# Fitting a nanobody to a bacteriophage protein

The nanobody covers a mostly helical surface of its target, a bacteriophage protein, where acidic side chains mingle with leucines, tyrosines and arginines. All structures and binding effects here are computed predictions, not experimental measurements.

Target: MAGNLVIVCRDQDADAFYELMQEYGSFQTRLSSTAWYLNMNVVPESLQDEILERLGRYTTVYIFEATSVTYNTIDSNAAETLGTLFGE

Starting nanobody: QVQLVESGGGVVQPGRSLRLSCAASGFYVGYFAMGWYRQAPGKQRELVASILGMYGDTYYADSVKGRFTISRDNSKNTMYLQMNSLKPEDTAVYYCAKKTGPLLRGGSYVWGQGTQVTVSS

A model of the two together, with the target as the first chain:
């Protein structure tokens, strides 16, 4: 029932997004310097509105809703989060 | 832990100036929307001015536009409100605030303790 979201930002905004994503706790994991997986039952437009309200209306953000995932990674936190939460 | 501490309030005559400070901890002031609010006795708390996010665009209530200036100093993690040409109707407790979240899961505002501004002759 939960949404599987991938959030992507610009390089210059990476530190701001990192600080914001910490507020989502264990429901998120960082995939790269500019990308996060977020497990949250929310329409993407509502998440976008929250991000813009927090970081500013000119913030560039992309939100993808995923129906499946395939991955290969040495990042044990990302592997654990995706394995545990995706599709939950 | 997000904390906000206001300072700089006082009693002044009409036409004079005050500068309020909001010292922040637990987050970087430069990334997030923050605002100044005020509450006069018997009235609802109202938004006075805000910095709307990391790009630094601002908003001012019509009653203070042209007289008040909001700013921040990211190196000191502090937000300011410069209040010029003060009027008796500016008398209120002034608060700084930041939304904390996630708002979609019951996030809320963090408020400072407030600082009193009194404008009287």
């Amino acid at each position: 029932m939960a949404g599987n979201l991938v959030i992507v930002c610009r390089d210059q905004d990476a530190d701001a997004f990192y600080e914001l994503m910490q507020e989502y706790g264990s429901f998120q994991t960082r995939l790269s310097s500019t990308a996060w997986y977020l497990n949250m039952n929310v329409v993407p437009e509502s998440l976008q509105d929250e991000i813009l309200e927090r970081l500013g209306r000119y913030t560039t953000v992309y939100i993808f809703e995923a129906t499946s995932v395939t991955y290969n990674t040495i990042d044990s936190n990302a592997a654990e989060t995706l394995g545990t939460l995706f599709g939950e | 832990q997000v904390q906000l501490v206001e300072s700089g309030g006082g009693v002044v005559q009409p036409g004079r100036s005050l500068r309020l400070s909001c010292a922040a901890s637990g987050f970087y002031v430069g990334y997030f929307a923050m605002g100044w609010y005020r509450q006069a006795p018997g009235k609802q708390r109202e938004l006075v001015a805000s910095i709307l996010g990391m790009y630094g665009d601002t908003y001012y209530a019509d009653s203070v536009k042209g007289r008040f200036t909001i700013s921040r100093d990211n190196s000191k993690n502090t937000m300011y409100l410069q209040m010029n040409s003060l009027k008796p109707e500016d008398t209120a407790v002034y608060y700084c605030a930041k939304k904390t979240g996630p708002l979609l899961r019951g996030g809320s505002y963090v408020w400072g303790q407030g600082t009193q501004v009194t404008v009287s002759s």

Numbering is sequential along each chain, not an antibody scheme. Each candidate mutates the binding loops (CDRs) of the incumbent, the best design so far. Mutations come in pairs, so individual contributions are inferred.

## K98G+G101K

What if CDR3's lysine and glycine trade places?

Computed binding falls sharply, and no reliable pose emerges. K98 loses the charge that pairs with target E23, while lysine may crowd the spot where G101's backbone bonds to that glutamate.

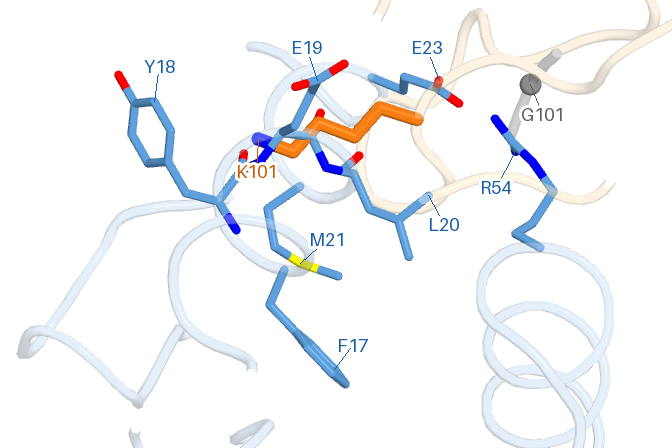
G101K overlaid on the earlier pose near target E23 and R54, with the old side chain gray, the new orange and target residues blue. These views use one predicted model apiece and draw its polar contacts as dashes; the description keeps to bonds found in a majority of the models.

## Y28T+D57E

How do a smaller CDR1 residue and a longer CDR2 acid fare?

This better predicted binder becomes the incumbent. T28 keeps the backbone hydrogen bond to target E19 and adds another through its hydroxyl, while E57 preserves the salt bridge to target R57. The added bond may help offset losses elsewhere, including Y55's bond to target R10.

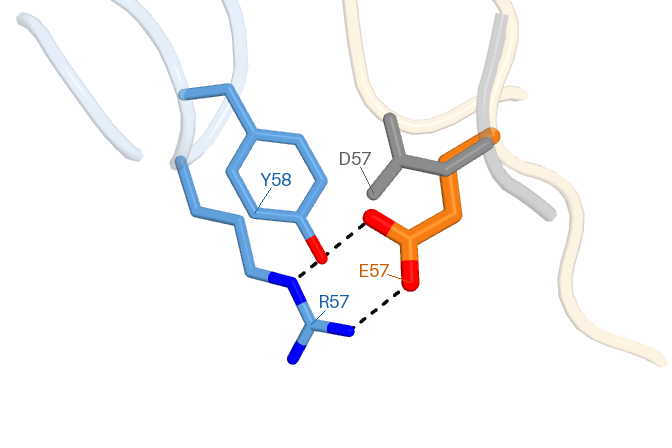
D57E beside target R57 and Y58.

## T28R+F32V

What do arginine and valine do in CDR1?

The calculation strongly disfavors them, leaving the pose uncertain. The hydroxyl bonded to target E19 disappears, and valine probably cannot match F32's reach across target E19, L20, R54 and L55.

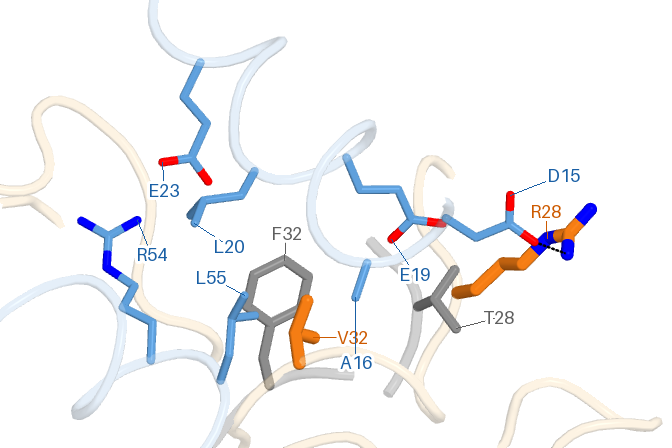
T28R+F32V near target E19, L20 and L55.

## T100W+R105Q

How does CDR3 take tryptophan and glutamine?

Predicted affinity is higher, and both mutations are carried forward. T100 only grazes target R54, whereas W100 lies against target E23. Q105 rests on target M40, where the incumbent's arginine has no lasting contact. This packing plausibly outweighs losing F32's contact with target R54 and Y55's bond to target D13.

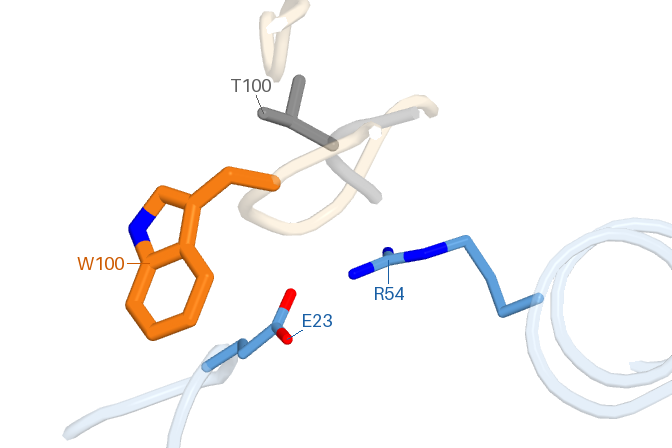
T100W with target E23 and R54.

## G53Y+L103V

What follows from enlarging a CDR2 glycine and shortening a CDR3 leucine?

A large predicted loss follows, without a dependable pose. G53 skims target R54, L55 and G56, perhaps leaving no room for a ring, and valine may weaken L103's packing against target E50.

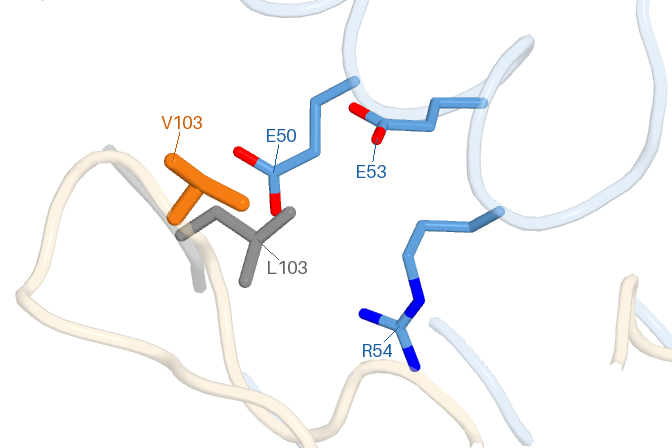
L103V near target E50, E53 and R54.

## Y31T+A33S

Do small hydroxyl side chains suit CDR1?

The candidate is a much poorer predicted binder. S33 adds hydrogen bonds to the backbone of target E53 and R54, but T31 reaches only target A16, where Y31 also covers D15 and E19. The lost coverage may outweigh the new bonds.

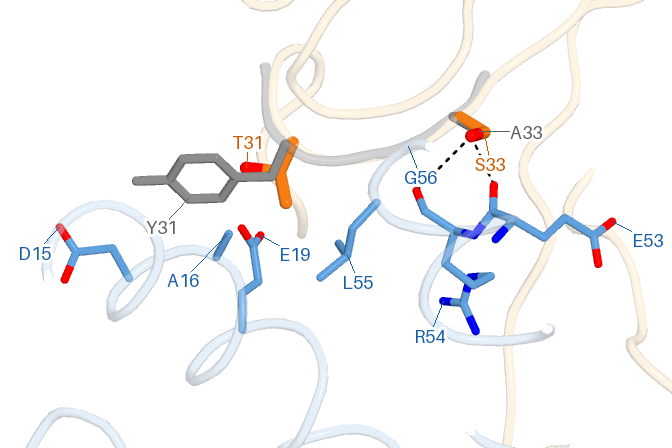
Y31T+A33S with target D15, A16, E19, E53 and R54.

## Y31P+E57F

What about proline in CDR1 and phenylalanine in CDR2?

Computed binding drops steeply, and the pose is unresolved. Proline removes Y31's ring from the target helix and restricts the backbone, while phenylalanine cannot form E57's salt bridge with target R57.

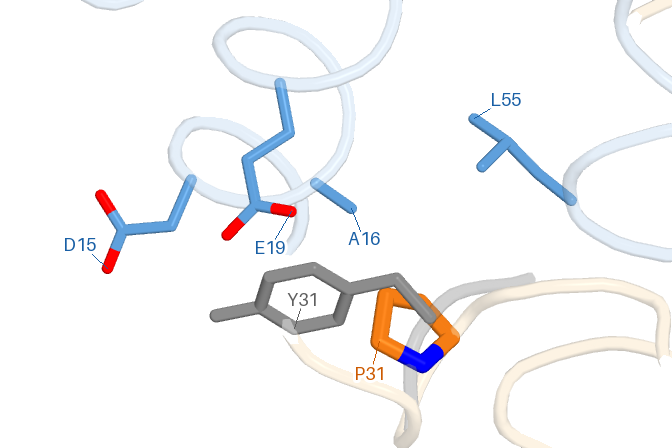
Y31P overlaid on the earlier pose near target D15, A16 and E19.

## M54N+W100T

How do smaller, polar residues perform in CDR2 and CDR3?

They are heavily disfavored by the calculation. N54 keeps the backbone bond to target L55 but trades packing on target D13, A16, L55 and T59 for a hydrogen bond to D13. T100 lets go of target E23. Lost packing is the likely cost.

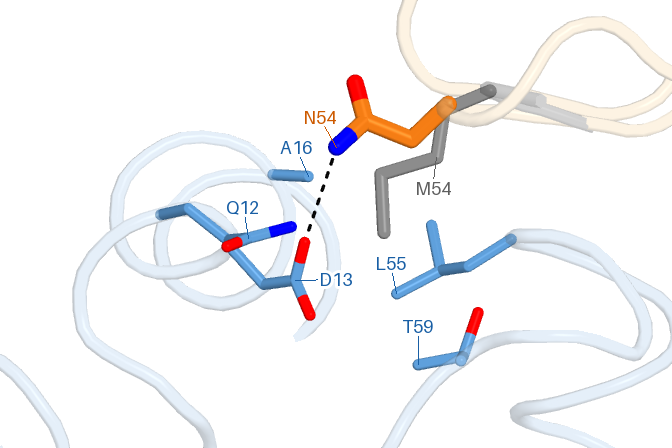
M54N among target D13, A16, L55 and T59.

## L52Y+L103I

What happens when leucines in CDR2 and CDR3 change shape?

Predicted affinity is far lower. L52 brushes target L55, G56 and R57, whereas Y52 finds no steady partner. I103 retains its contacts with target E50 and adds R54. These small differences do not explain the drop.

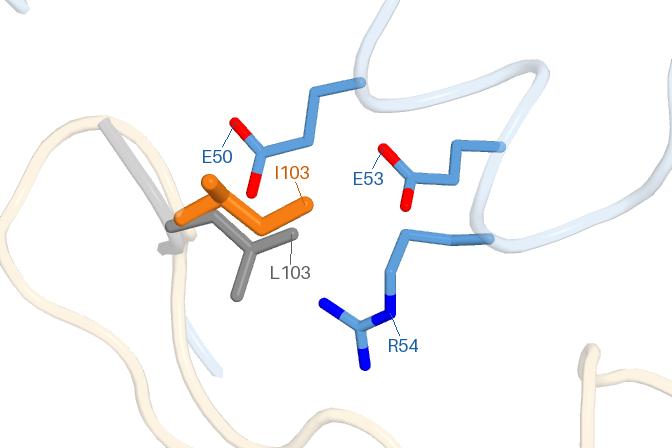
L103I beside target E50, E53 and R54.

## Y55N+G101L

What comes of removing bulk from CDR2 and adding it to CDR3?

Computed binding goes down. Y55 lies against target Y58 and T59, but N55 scarcely reaches Y58. L101 packs against target E23, apparently a poor exchange for glycine's backbone bonds to target E23 and R54.

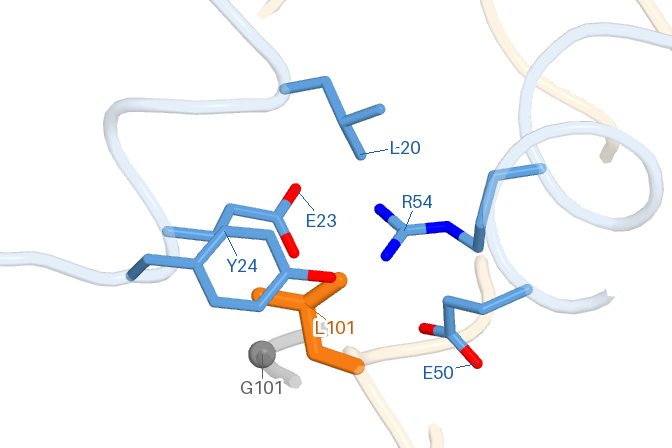
G101L near target E23, Y24 and R54.

## F32V+K98Y

Does it matter if CDR1 gives up a ring and CDR3 acquires one?

The predicted loss is large, with no trustworthy pose. Valine offers less surface than F32 to target L20 and L55. Tyrosine removes K98's like-charge encounter with target R54, but also its salt bridge to target E23.

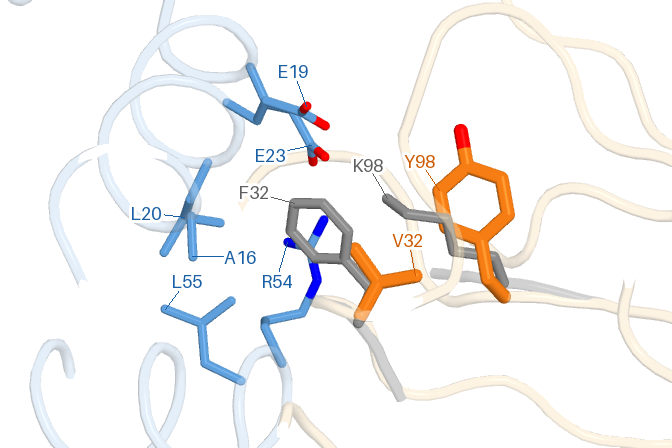
F32V+K98Y overlaid on the earlier pose near target L20, E23, R54 and L55.

## G101L+P102L

How do adjacent leucines fare in CDR3?

They make a poorer predicted binder. L102 extends proline's packing on target Y24 to E50 and R54. L101 keeps the backbone bond to target R54 but swaps the one to E23 for packing. Glycine and proline may shape this turn better.

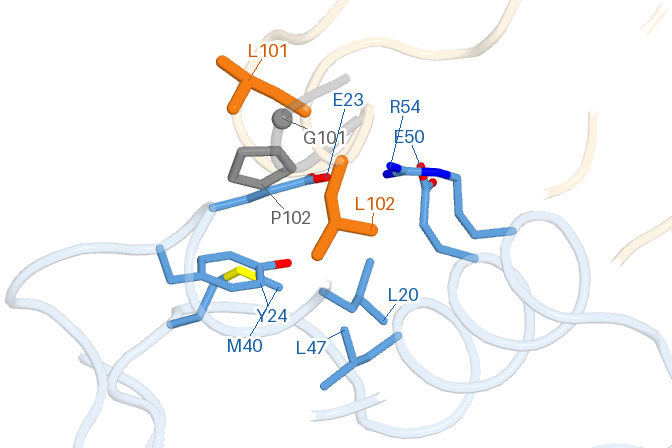
G101L+P102L with target E23, Y24, E50 and R54.

## F27K+Y55L

What if CDR1 and CDR2 each shed an aromatic ring?

Computed binding plunges, and the nanobody cannot be placed reliably. Leucine replaces the ring lying on target Y58 and T59. F27 hardly meets target E19, so its role may be to support its own loop.

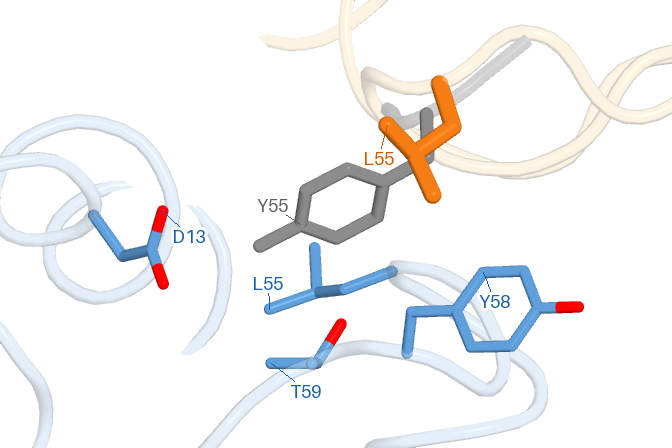
Y55L overlaid on the earlier pose near target Y58 and T59.

## F27Y+Y55F

And if both rings stay, with only a hydroxyl relocated?

This too is strongly disfavored by the calculation, with no settled pose. Neither F27's faint contact with target E19 nor Y55's packing on target Y58 and T59 explains such sensitivity.

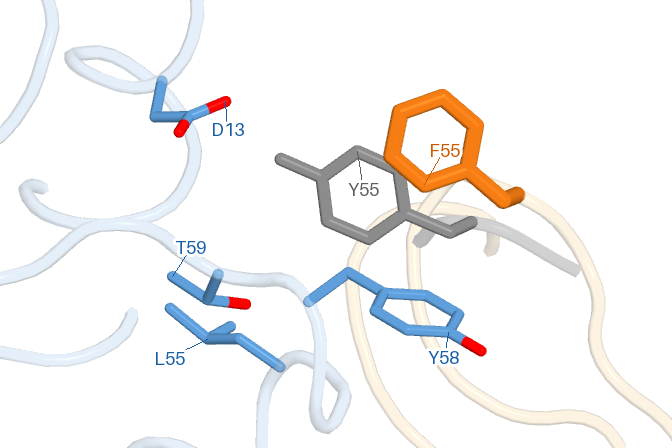
Y55F overlaid on the earlier pose near target D13, Y58 and T59.

## Y55L+W100E

How do leucine in CDR2 and glutamate in CDR3 compare with the aromatics?

Predicted affinity is much lower and the pose uncertain. The rings contacting target Y58, T59 and E23 are gone, and E100 would probably repel target E23.

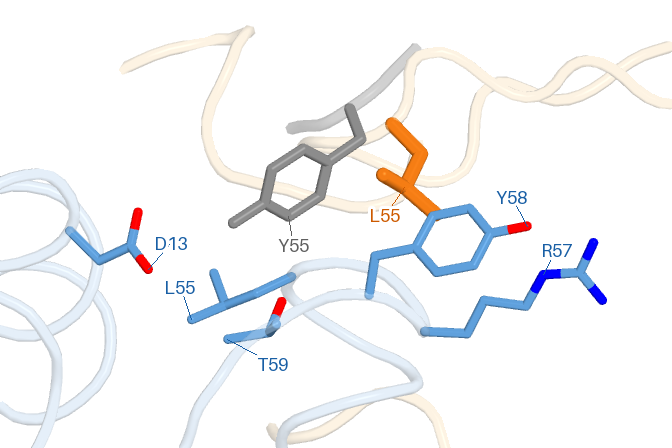
Y55L overlaid on the earlier pose near target R57, Y58 and T59.

## F27W+Y31Q

What if one CDR1 ring grows and another becomes an amide?

The result is a large predicted loss without a convincing pose. Glutamine may not reproduce Y31's broad contact with target D15, A16 and E19, while tryptophan could disturb the loop at the interface's edge.

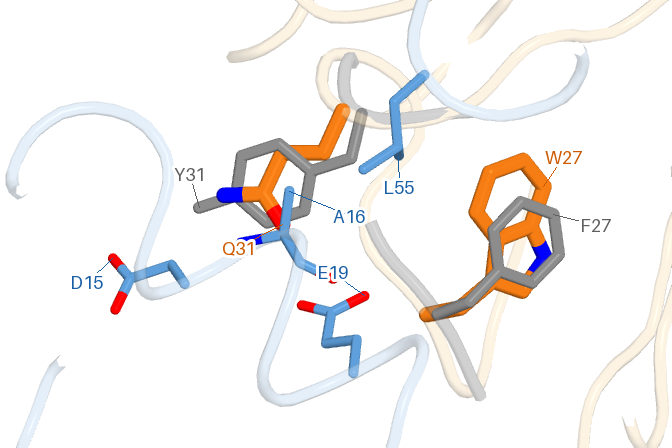
F27W+Y31Q near target D15, A16 and E19.

## M54L+Y55R

How does CDR2 respond to leucine and arginine?

Computed binding declines. L54 still meets target A16 and L55 but loses D13 and T59, suggesting that methionine's reach matters. R55 packs against target Y58 and bonds to its backbone, yet also loses T59.

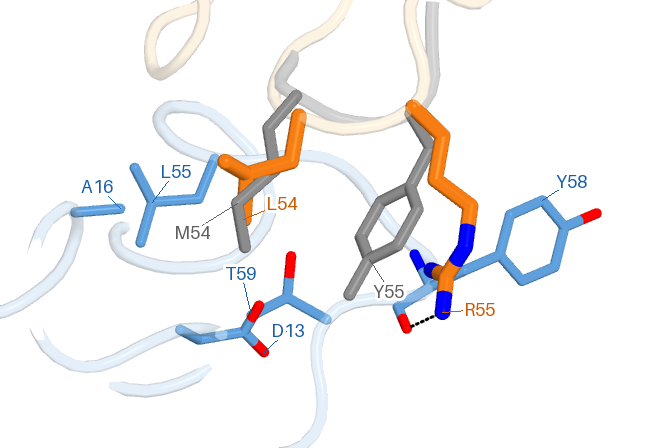
M54L+Y55R with target D13, A16, L55, Y58 and T59.

## Y31V+E57Q

What do valine in CDR1 and glutamine in CDR2 bring?

They give a far poorer predicted binder whose pose is unclear. Valine lacks Y31's span along the target helix, and neutral glutamine cannot keep the salt bridge to target R57.

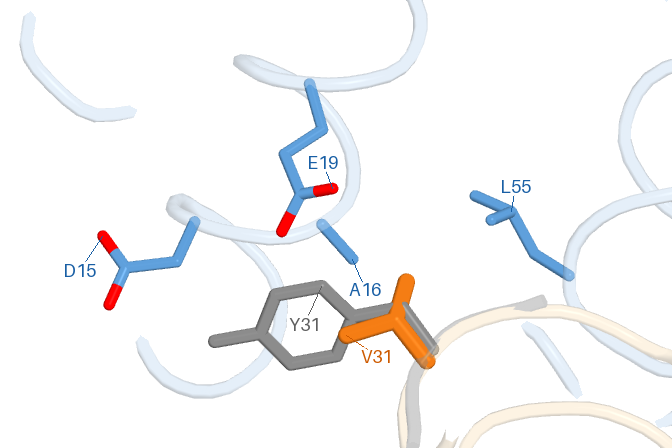
Y31V beside target D15, A16 and E19.

## F32N+K99A

What is the effect of shorter side chains in CDR1 and CDR3?

Predicted affinity falls greatly. N32 gives up F32's packing on target E19, L20 and L55. A99 keeps its contacts with target R54 but loses the salt bridge to E53. New bonds elsewhere, to the backbone of target R57 and N41, apparently cannot compensate.

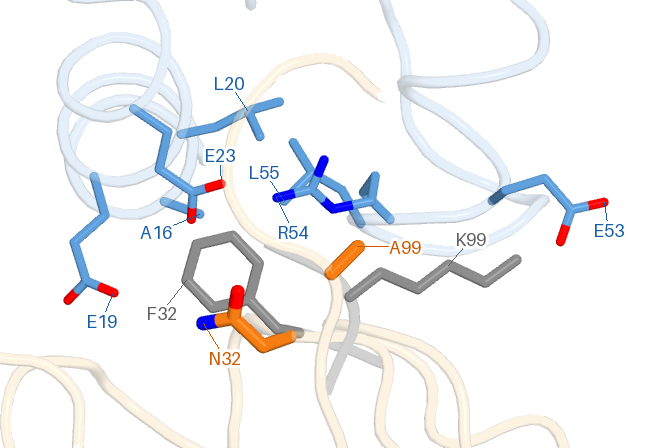
F32N+K99A with target E19, L20, E53, R54 and L55.

## What this target wants

The best predicted binder is Y28T+D57E+T100W+R105Q, whose interface is modelled with moderate confidence.

Final nanobody: QVQLVESGGGVVQPGRSLRLSCAASGFTVGYFAMGWYRQAPGKQRELVASILGMYGETYYADSVKGRFTISRDNSKNTMYLQMNSLKPEDTAVYYCAKKWGPLLQGGSYVWGQGTQVTVSS

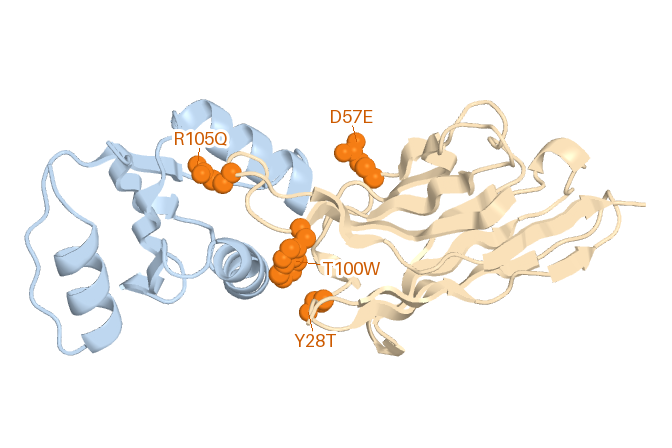
The final complex, with the target pale blue, the binder pale orange and mutated side chains as orange spheres.

The predictions favor broad packing: binder Y31 on target D15, A16 and E19; F32 on target L20 and L55; M54 reaching target A16, L55 and T59; Y55 on target Y58; and W100 on target E23. Binder L103 covers target E50, while L104 and Q105 meet target M40.

They also favor complementary charges, with binder K98, K99 and E57 facing target E23, E53 and R57 respectively. A small hydroxyl residue at binder position 28 appears to suit target E19, and glycine at 101 allows backbone bonds to target E23 and R54.

Candidates that shrink the main packing residues, remove salt bridges or enlarge binder G53 or G101 are disfavored, although paired mutations leave individual blame uncertain. In these calculations, extra hydrogen bonds do not rescue a design that gives up broad packing.